Biochemist: The target is a DUF3304 domain-containing protein from Betaproteobacteria: MKWIIYLGAALLLSGCAFKARQVEEAGPGPTSIAQVGIVNHTGKYIYSASVDGAGGANMARWGAGGPEVCCASIPRAWYPGMMVLVRWDMPDGLKHTIKEKMVEVEKYDETGSIYIHFFPNDEVRVVVSIYPGYSTAHPIRHYGKPKDPNS

The starting design is an 88-residue minibinder: NPVPLDEEAEDAIQDIYWGLAGIRDDRATQSEKEVKALTEAILQRGEATPEEIARLRAFYDEVKDDPDMAQMKAELEDALEVLRRLAQ

This is the structural model for those sequences.
Amino acid sequence: MKWIIYLGAALLLSGCAFKARQVEEAGPGPTSIAQVGIVNHTGKYIYSASVDGAGGANMARWGAGGPEVCCASIPRAWYPGMMVLVRWDMPDGLKHTIKEKMVEVEKYDETGSIYIHFFPNDEVRVVVSIYPGYSTAHPIRHYGKPKDPNS
Amino acid sequence: NPVPLDEEAEDAIQDIYWGLAGIRDDRATQSEKEVKALTEAILQRGEATPEEIARLRAFYDEVKDDPDMAQMKAELEDALEVLRRLAQ
């Protein structure tokens, strides 16, 4: 009786911990906290934008920001096929327009803040950088408002 | 004479509208509420009257020295410049 109870308890604890650890090891490894920034390469207002539910800041047309809203969680080491869900509201006239897209995160060698770059025709790029979106050292260059067509 | 909006003017005025639409009604100043409604009406009609443009300029003057309104100041400058060019 006592020996059966002890063996059963030990097996249950090992089994539960073993299964739980196996399921949780499907992740990408150690993570880092990242603030969320937005860079808007479009002539339309971004009312809000998020990465995997983190964010919610706005961005004026043609605007570029720094790290403004905490916090996303990103792997310390980038891996091929690293995907995030970008969700954003780009109003059309007076109406909210909610969109979302699974976007591959571009390769980064060091952690930093995560930046969502919006381009015309719902093109979205996601990068990680220690430099704000308006910096010339940022991985994707921000040019601002396009020049006059006649220039 | 009313100023018909082109696409650039519409986009500029939409920035102002949506920037103000993010402010809770119980925290918005009277001026913020008025300009939100004004920009909504301008966008619905597709044109801005001289009186409406004057109200936008008055709001610019109210916010231009407020460091917490720097983005709104920039949006107002852009919209007023586009409207000025269209009114020529």
């Amino acid at each position: 009786m006592k020996w059966i109870i002890y063996l059963g308890a030990a097996l249950l604890l090992s089994g539960c911990a073993f299964k739980a650890r196996q399921v949780e090891e499907a992740g990408p490894g150690p993570t880092s906290i990242a603030q969320v920034g937005i860079v808007n390469h479009t002539g339309k207002y971004i009312y809000s934008a998020s990465v995997d539910g983190a964010g919610g800041a706005n961005m004026a047309r043609w605007g570029a920001g720094g790290p403004e809203v905490c916090c996303a969680s990103i792997p310390r080491a980038w891996y091929p096929g690293m995907m995030v869900l970008v969700r954003w509201d780009m109003p059309d006239g007076l109406k909210h327009t909610i969109k979302e897209k699974m976007v591959e995160v571009e390769k980064y060698d060091e952690t930093g803040s995560i930046y969502i770059h919006f381009f015309p025709n719902d093109e979205v790029r996601v990068v990680v950088s220690i430099y704000p979106g308006y910096s010339t050292a940022h991985p994707i260059r921000h040019y601002g408002k396009p020049k006059d067509p006649n220039s | 004479n009313p100023v018909p909006l082109d696409e650039e003017a519409e986009d500029a005025i939409q920035d102002i509208y949506w920037g103000l639409a993010g402010i809770r009604d119980d925290r918005a100043t009277q001026s913020e509420k008025e300009v939100k409604a004004l920009t909504e009406a301008i966008l619905q009609r597709g044109e801005a009257t001289p009186e409406e443009i004057a109200r936008l300029r008055a709001f610019y003057d109210e916010v231009k020295d407020d460091p917490d309104m720097a983005q709104m100041k920039a949006e107002l400058e852009d919209a007023l410049e586009v409207l000025r060019r269209l009114a020529q």

Where do they meet?

Structural biologist: Mostly at target loops. On binder helix 1, D11 and D15 face target K44, Y45 and R61, while W18 lies against target Y45, Y47, P91 and L94 to H96. Helix 2 touches target L94, and D78 on helix 4 forms a salt bridge with target R61. All structures and binding changes here are computed, and none is confirmed by measurement.

Biochemist: What does the first step, binder mutations E7→G, D11→K and D15→L, do?

Structural biologist: Computed binding drops sharply, with no reliable pose. Originally E7 grazes target K44, D11 pairs with it, and D15 hydrogen-bonds to target R61's backbone. Lysine may repel K44, and leucine's side chain cannot hydrogen-bond.

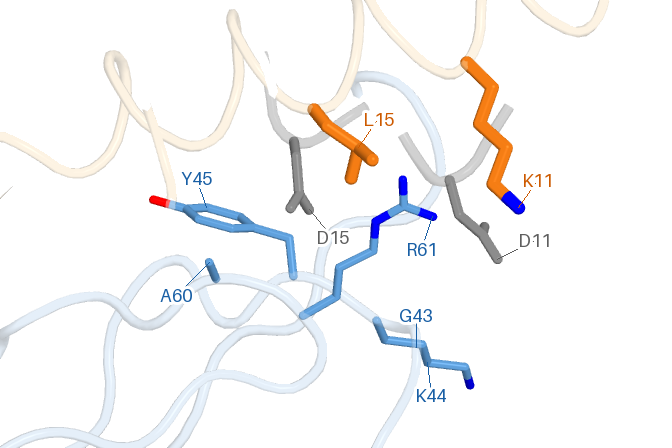
Binder D15→L and D11→K near target K44, Y45 and R61, with old side chains gray, new ones orange and target residues blue. Only one of the repeated predictions is pictured each time, with dashes for its possible hydrogen bonds; the text counts only contacts that most of the models share.

Biochemist: What about E8→Y, D15→Y and L43→M, also from the start?

Structural biologist: The modelled interaction gets much weaker, and the pose is uncertain. Losing E8's salt bridge to target K145 may matter, as may extra bulk at 15 or a changed fit where L43 meets target L94.

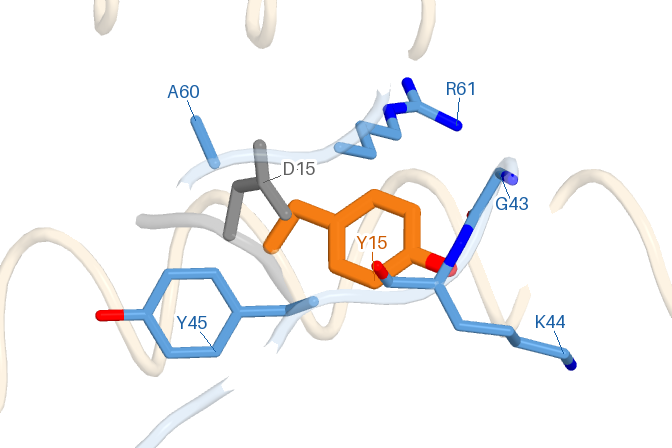
Binder D15→Y beside target Y45, A60 and R61.

Biochemist: And D11→E, D15→Q and E75→Y?

Structural biologist: Computed binding goes up, making this the best design so far. E11 keeps the salt bridge to target K44 and adds a hydrogen bond to target Y45's backbone. Q15 retains the backbone bond to target R61 and also touches A60, while Y75 on helix 4 hydrogen-bonds to target N58. Longer side chains may reach better, though no mutation is isolated.

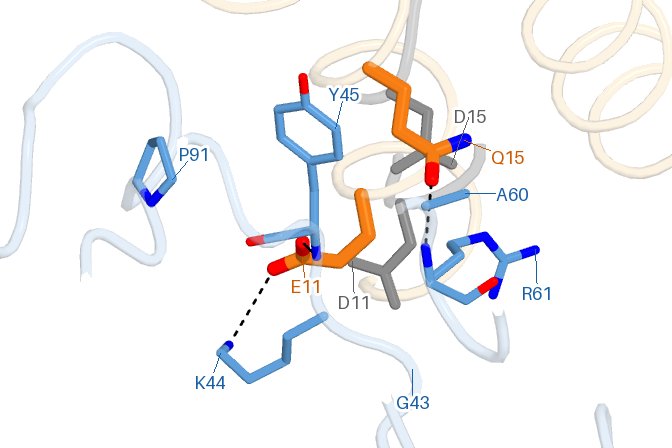
Binder D11→E and D15→Q near target K44, Y45, A60 and R61.

Biochemist: From there, E8→W, Q14→F and Y75→L?

Structural biologist: They are predicted to impair binding severely, leaving no dependable pose. The old side chains make polar links: E8 to target R61 and K145, Q14 to the target backbone at P91 and G93, and Y75 to target N58. The hydrophobic replacements probably forfeit these.

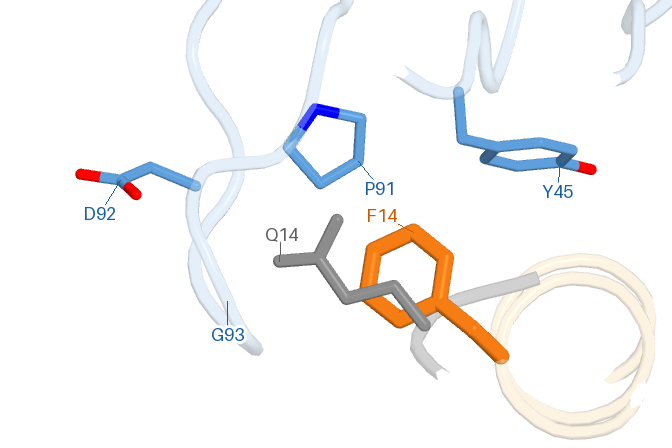
Binder Q14→F near target Y45, P91 and G93.

Biochemist: How do E8→R, E10→R and Q15→F fare?

Structural biologist: That design is far less likely to bind, by the model, and cannot be placed reliably. Arginine could relieve E10's like-charge pairing with target D92, but at 8 it would face the target's positive R61 and K145. Phenylalanine also removes Q15's hydrogen-bonding amide.

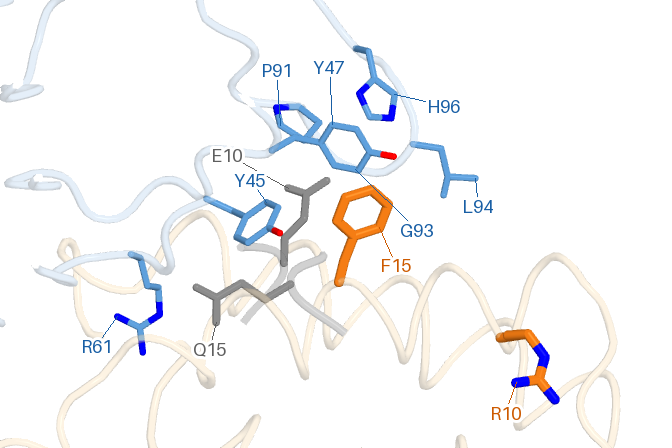
Binder Q15→F and E10→R with target Y45, R61 and P91.

Biochemist: What follows from A12→Q, Y17→S and Q44→V?

Structural biologist: Computed binding falls steeply, with the pose unresolved. Binder Y17 and Q44 both rest against target L94, so shortening them may uncover that leucine. A12 only brushes target R61.

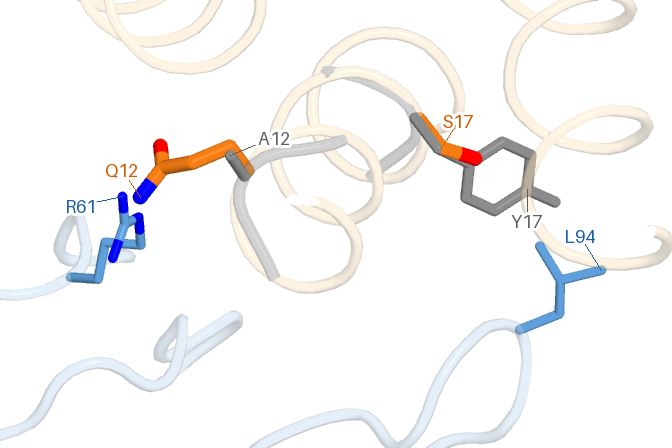
Binder Y17→S and A12→Q, overlaid on the earlier pose, near target R61 and L94.

Biochemist: And A12→D, Q15→D and W18→N?

Structural biologist: The combination is computed to be very unfavorable, without a trustworthy pose. Acids near target R61 look complementary, but asparagine probably cannot replace W18's broad contact with target Y45, Y47, P91, L94 and H96.

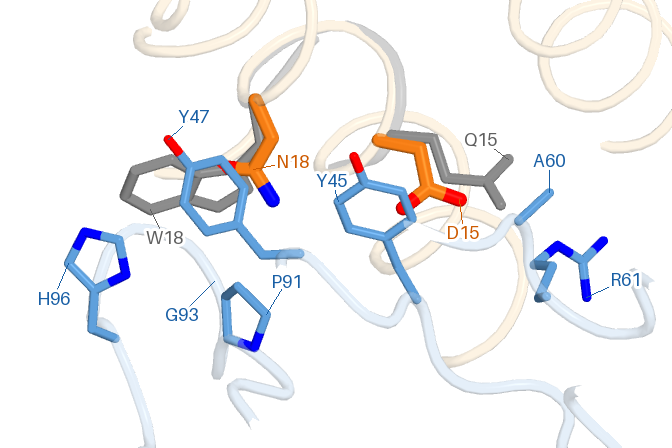
Binder W18→N and Q15→D, overlaid on the earlier pose, near target Y45, Y47 and R61.

Biochemist: What about W18→A, K36→D and V63→F?

Structural biologist: The modelled interaction weakens greatly, and no clear pose emerges. Binder K36 and V63, on helices 2 and 3, have no lasting target contact. That suggests the loss of W18's ring and its hydrogen bond to target G93's backbone, although the other mutations could disturb the fold.

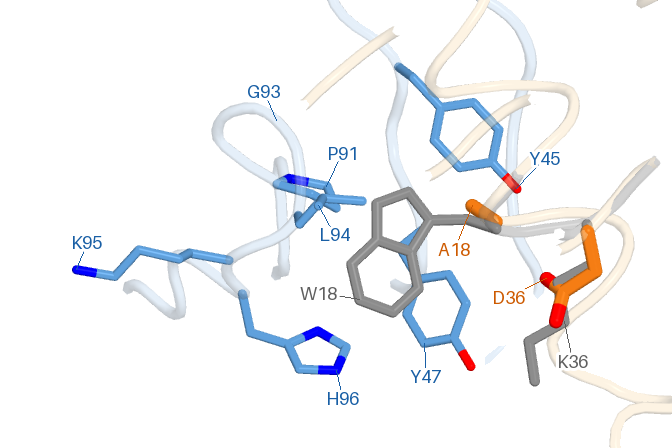
Binder W18→A and K36→D, overlaid on the earlier pose, with target Y47, G93 and H96.

Biochemist: Next, E10→A, E11→D and Q15→F?

Structural biologist: Computed binding goes far down, with placement uncertain. Removing the charge near target D92 apparently cannot offset shortening E11 and replacing Q15, which hydrogen-bond to the target backbone at Y45 and R61 respectively.

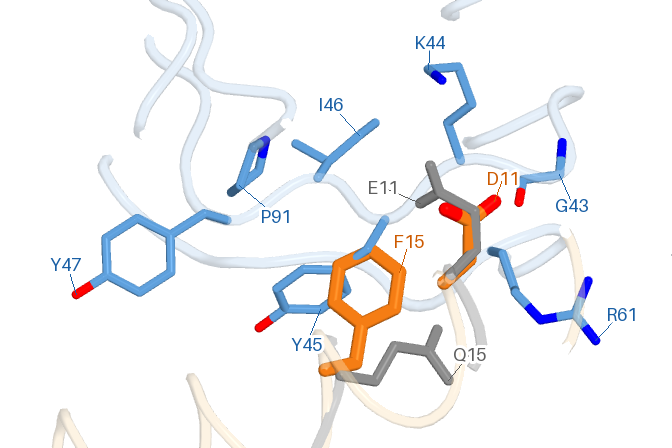
Binder Q15→F and E11→D, overlaid on the earlier pose, near target K44, Y45 and R61.

Biochemist: How about Q14→W, E40→K and Q44→F?

Structural biologist: By the model, binding becomes much less likely, and the pose is unreliable. Q14 bonds to the target backbone at P91 and G93, while binder E40 and Q44 touch target L94. Large rings might crowd this loop.

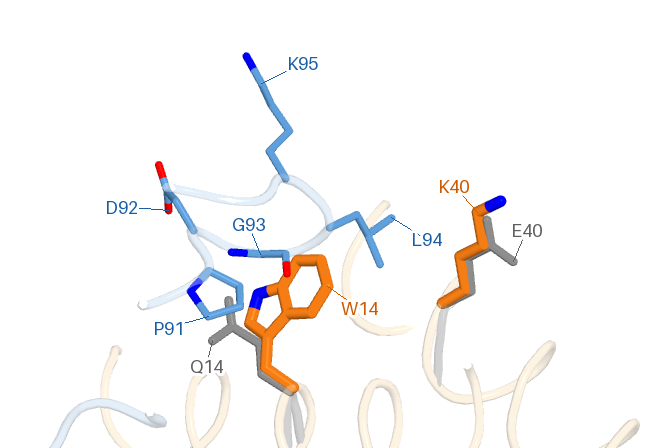
Binder Q14→W and E40→K, overlaid on the earlier pose, near target P91, G93 and L94.

Biochemist: What do E8→P, Q15→E and V82→T do?

Structural biologist: They are predicted to impair binding greatly. E15 gains a salt bridge to target R61, but P8 loses those to target R61 and K145, and T82 no longer grazes R61. The bonds from binder E11 and Q14 to the target backbone at Y45 and P91 also vanish, perhaps because proline distorts helix 1.

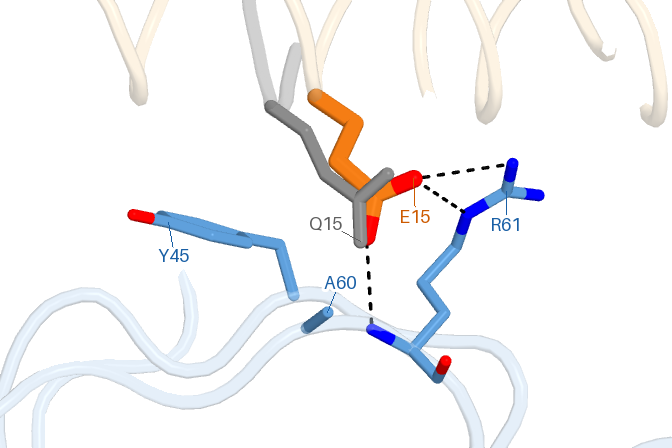
Binder Q15→E beside target Y45, A60 and R61.

Biochemist: And Q14→V, Q44→E and Q71→M?

Structural biologist: The modelled interaction gets much stronger, giving a new best design so far. V14 gives up glutamine's backbone bonds but sits against target Y45 as well as G93. Binder E44 still touches target L94, while M71 on helix 4 loses a hydrogen bond to target N58. Compact nonpolar packing at 14 is a plausible explanation, though all three change together.

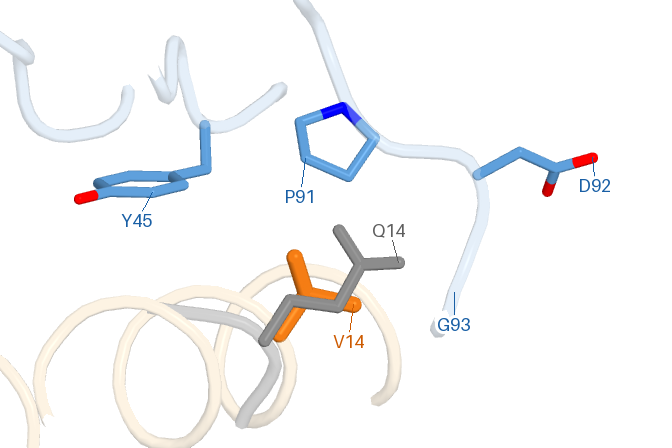
Binder Q14→V near target Y45, P91 and G93.

Biochemist: On that design, V14→A, Y75→H and V82→A?

Structural biologist: Computed binding goes down. Each side chain shrinks: A14 leaves target Y45 and hardly reaches G93, H75 keeps target A60 but loses Y45, and A82 has no lasting contact. E11's bond to target Y45's backbone also disappears, so covering that tyrosine seems to matter.

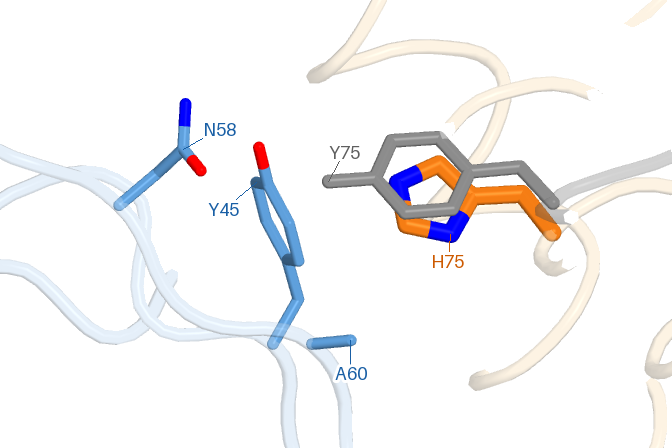
Binder Y75→H near target Y45, N58 and A60.

Biochemist: What about Q15→D, K33→R and E40→Q?

Structural biologist: This step is computed to be strongly unfavorable and yields no firm pose. Aspartate may fall short of Q15's reach across target Y45, A60 and R61, yet the starting design has it too. E40 touches target L94 and K33 has no stable partner, so the contacts hardly explain so large a drop.

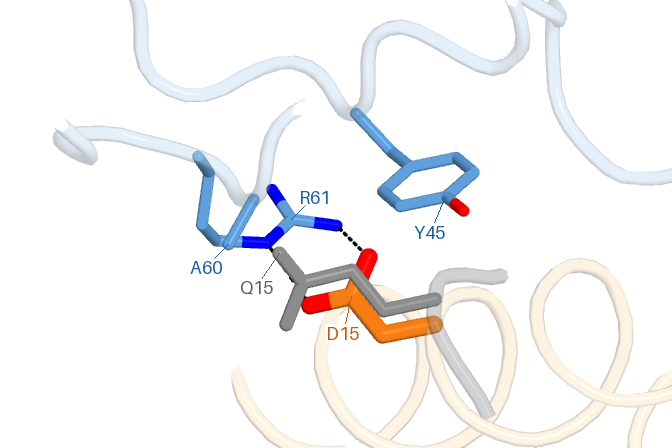
Binder Q15→D beside target Y45, A60 and R61.

Biochemist: And Y17→F, W18→V and Y75→F?

Structural biologist: The modelled interaction is far weaker, its geometry uncertain. Y17, against target L94, and Y75, against target Y45 and A60, lose only hydroxyls. The likelier cause is valine, which is hydrophobic but lacks tryptophan's breadth and hydrogen-bond donor.

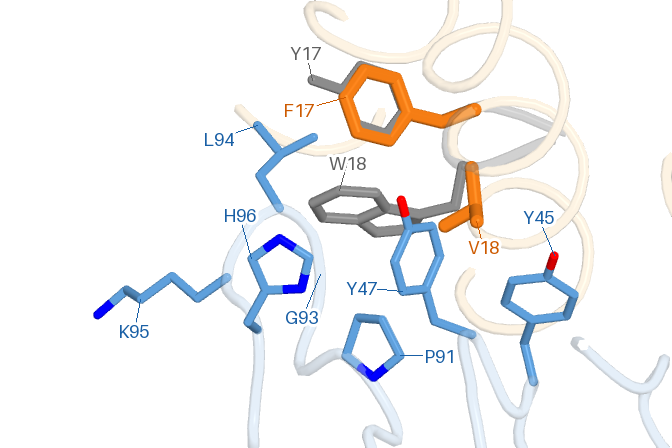
Binder W18→V and Y17→F, overlaid on the earlier pose, near target Y45, Y47 and L94.

Biochemist: How do I13→A, E44→Q and M71→Q fare?

Structural biologist: They are predicted to improve binding, and this becomes the best design so far. Q71 recovers its hydrogen bond to target N58, binder Q44 stays against target L94, and E8 again lies against target R61. Position 13 has no lasting target contact either way, so any effect there is probably indirect.

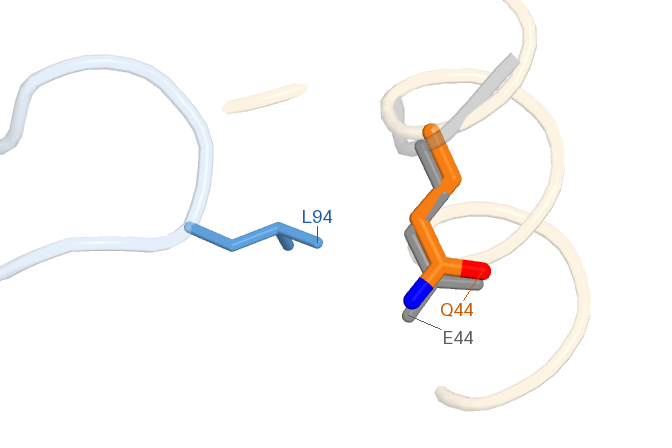
Binder E44→Q beside target L94.

Biochemist: From there, P2→I, A13→V and W18→Q?

Structural biologist: Computed binding drops heavily, with no convincing pose. Neither P2, in a binder loop, nor A13 touches the target consistently. Glutamine can donate a hydrogen bond, but presumably cannot reproduce W18's ring packing against target Y45, Y47 and P91.

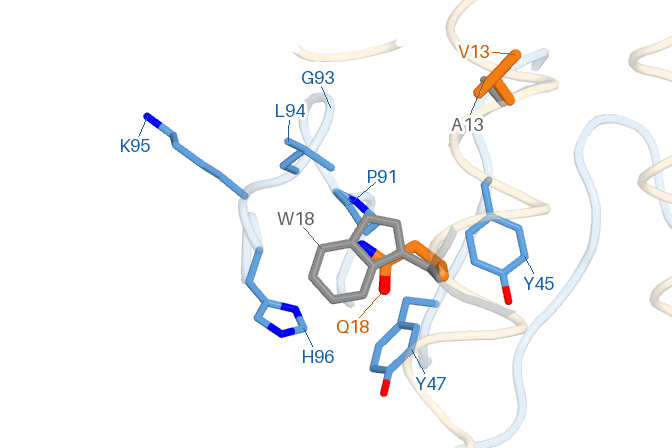
Binder W18→Q and A13→V, overlaid on the earlier pose, with target Y45, Y47 and P91.

Biochemist: Which design comes out best overall?

Structural biologist: The one carrying D11→E, I13→A, Q14→V, D15→Q and E75→Y. Its modelled interaction is much stronger than the start's, and its interface is predicted with confidence: NPVPLDEEAEEAAVQIYWGLAGIRDDRATQSEKEVKALTEAILQRGEATPEEIARLRAFYDEVKDDPDMAQMKAYLEDALEVLRRLAQ

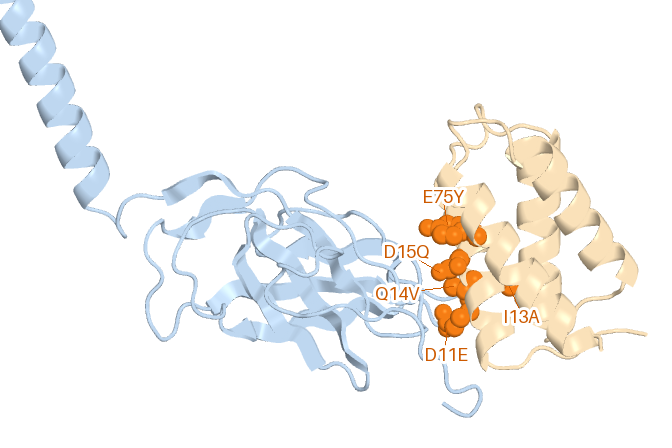
The final complex, with the target pale blue, the binder pale orange and side chains that differ from the start as orange spheres.

Biochemist: So what does this target want from a binder?

Structural biologist: The predictions favor an interface carried by helix 1, with tryptophan at 18 against target Y45, Y47 and the P91 to H96 loop, and a compact valine at 14. They favor glutamates at 8 and 11 facing target K44, R61 and K145, and glutamine at 15 reaching target R61's backbone. Binder Y17, E40, L43 and Q44 cover target L94. Helix 4 adds an amide at 71 for target N58, a tyrosine at 75 for target Y45 and an acid at 78 for target R61.

Because the mutations come in groups, individual preferences remain inferences. Still, the predictions argue against shrinking W18, removing the acid at 8, putting bulky hydrophobic residues or acids at 15, and placing large rings at 14.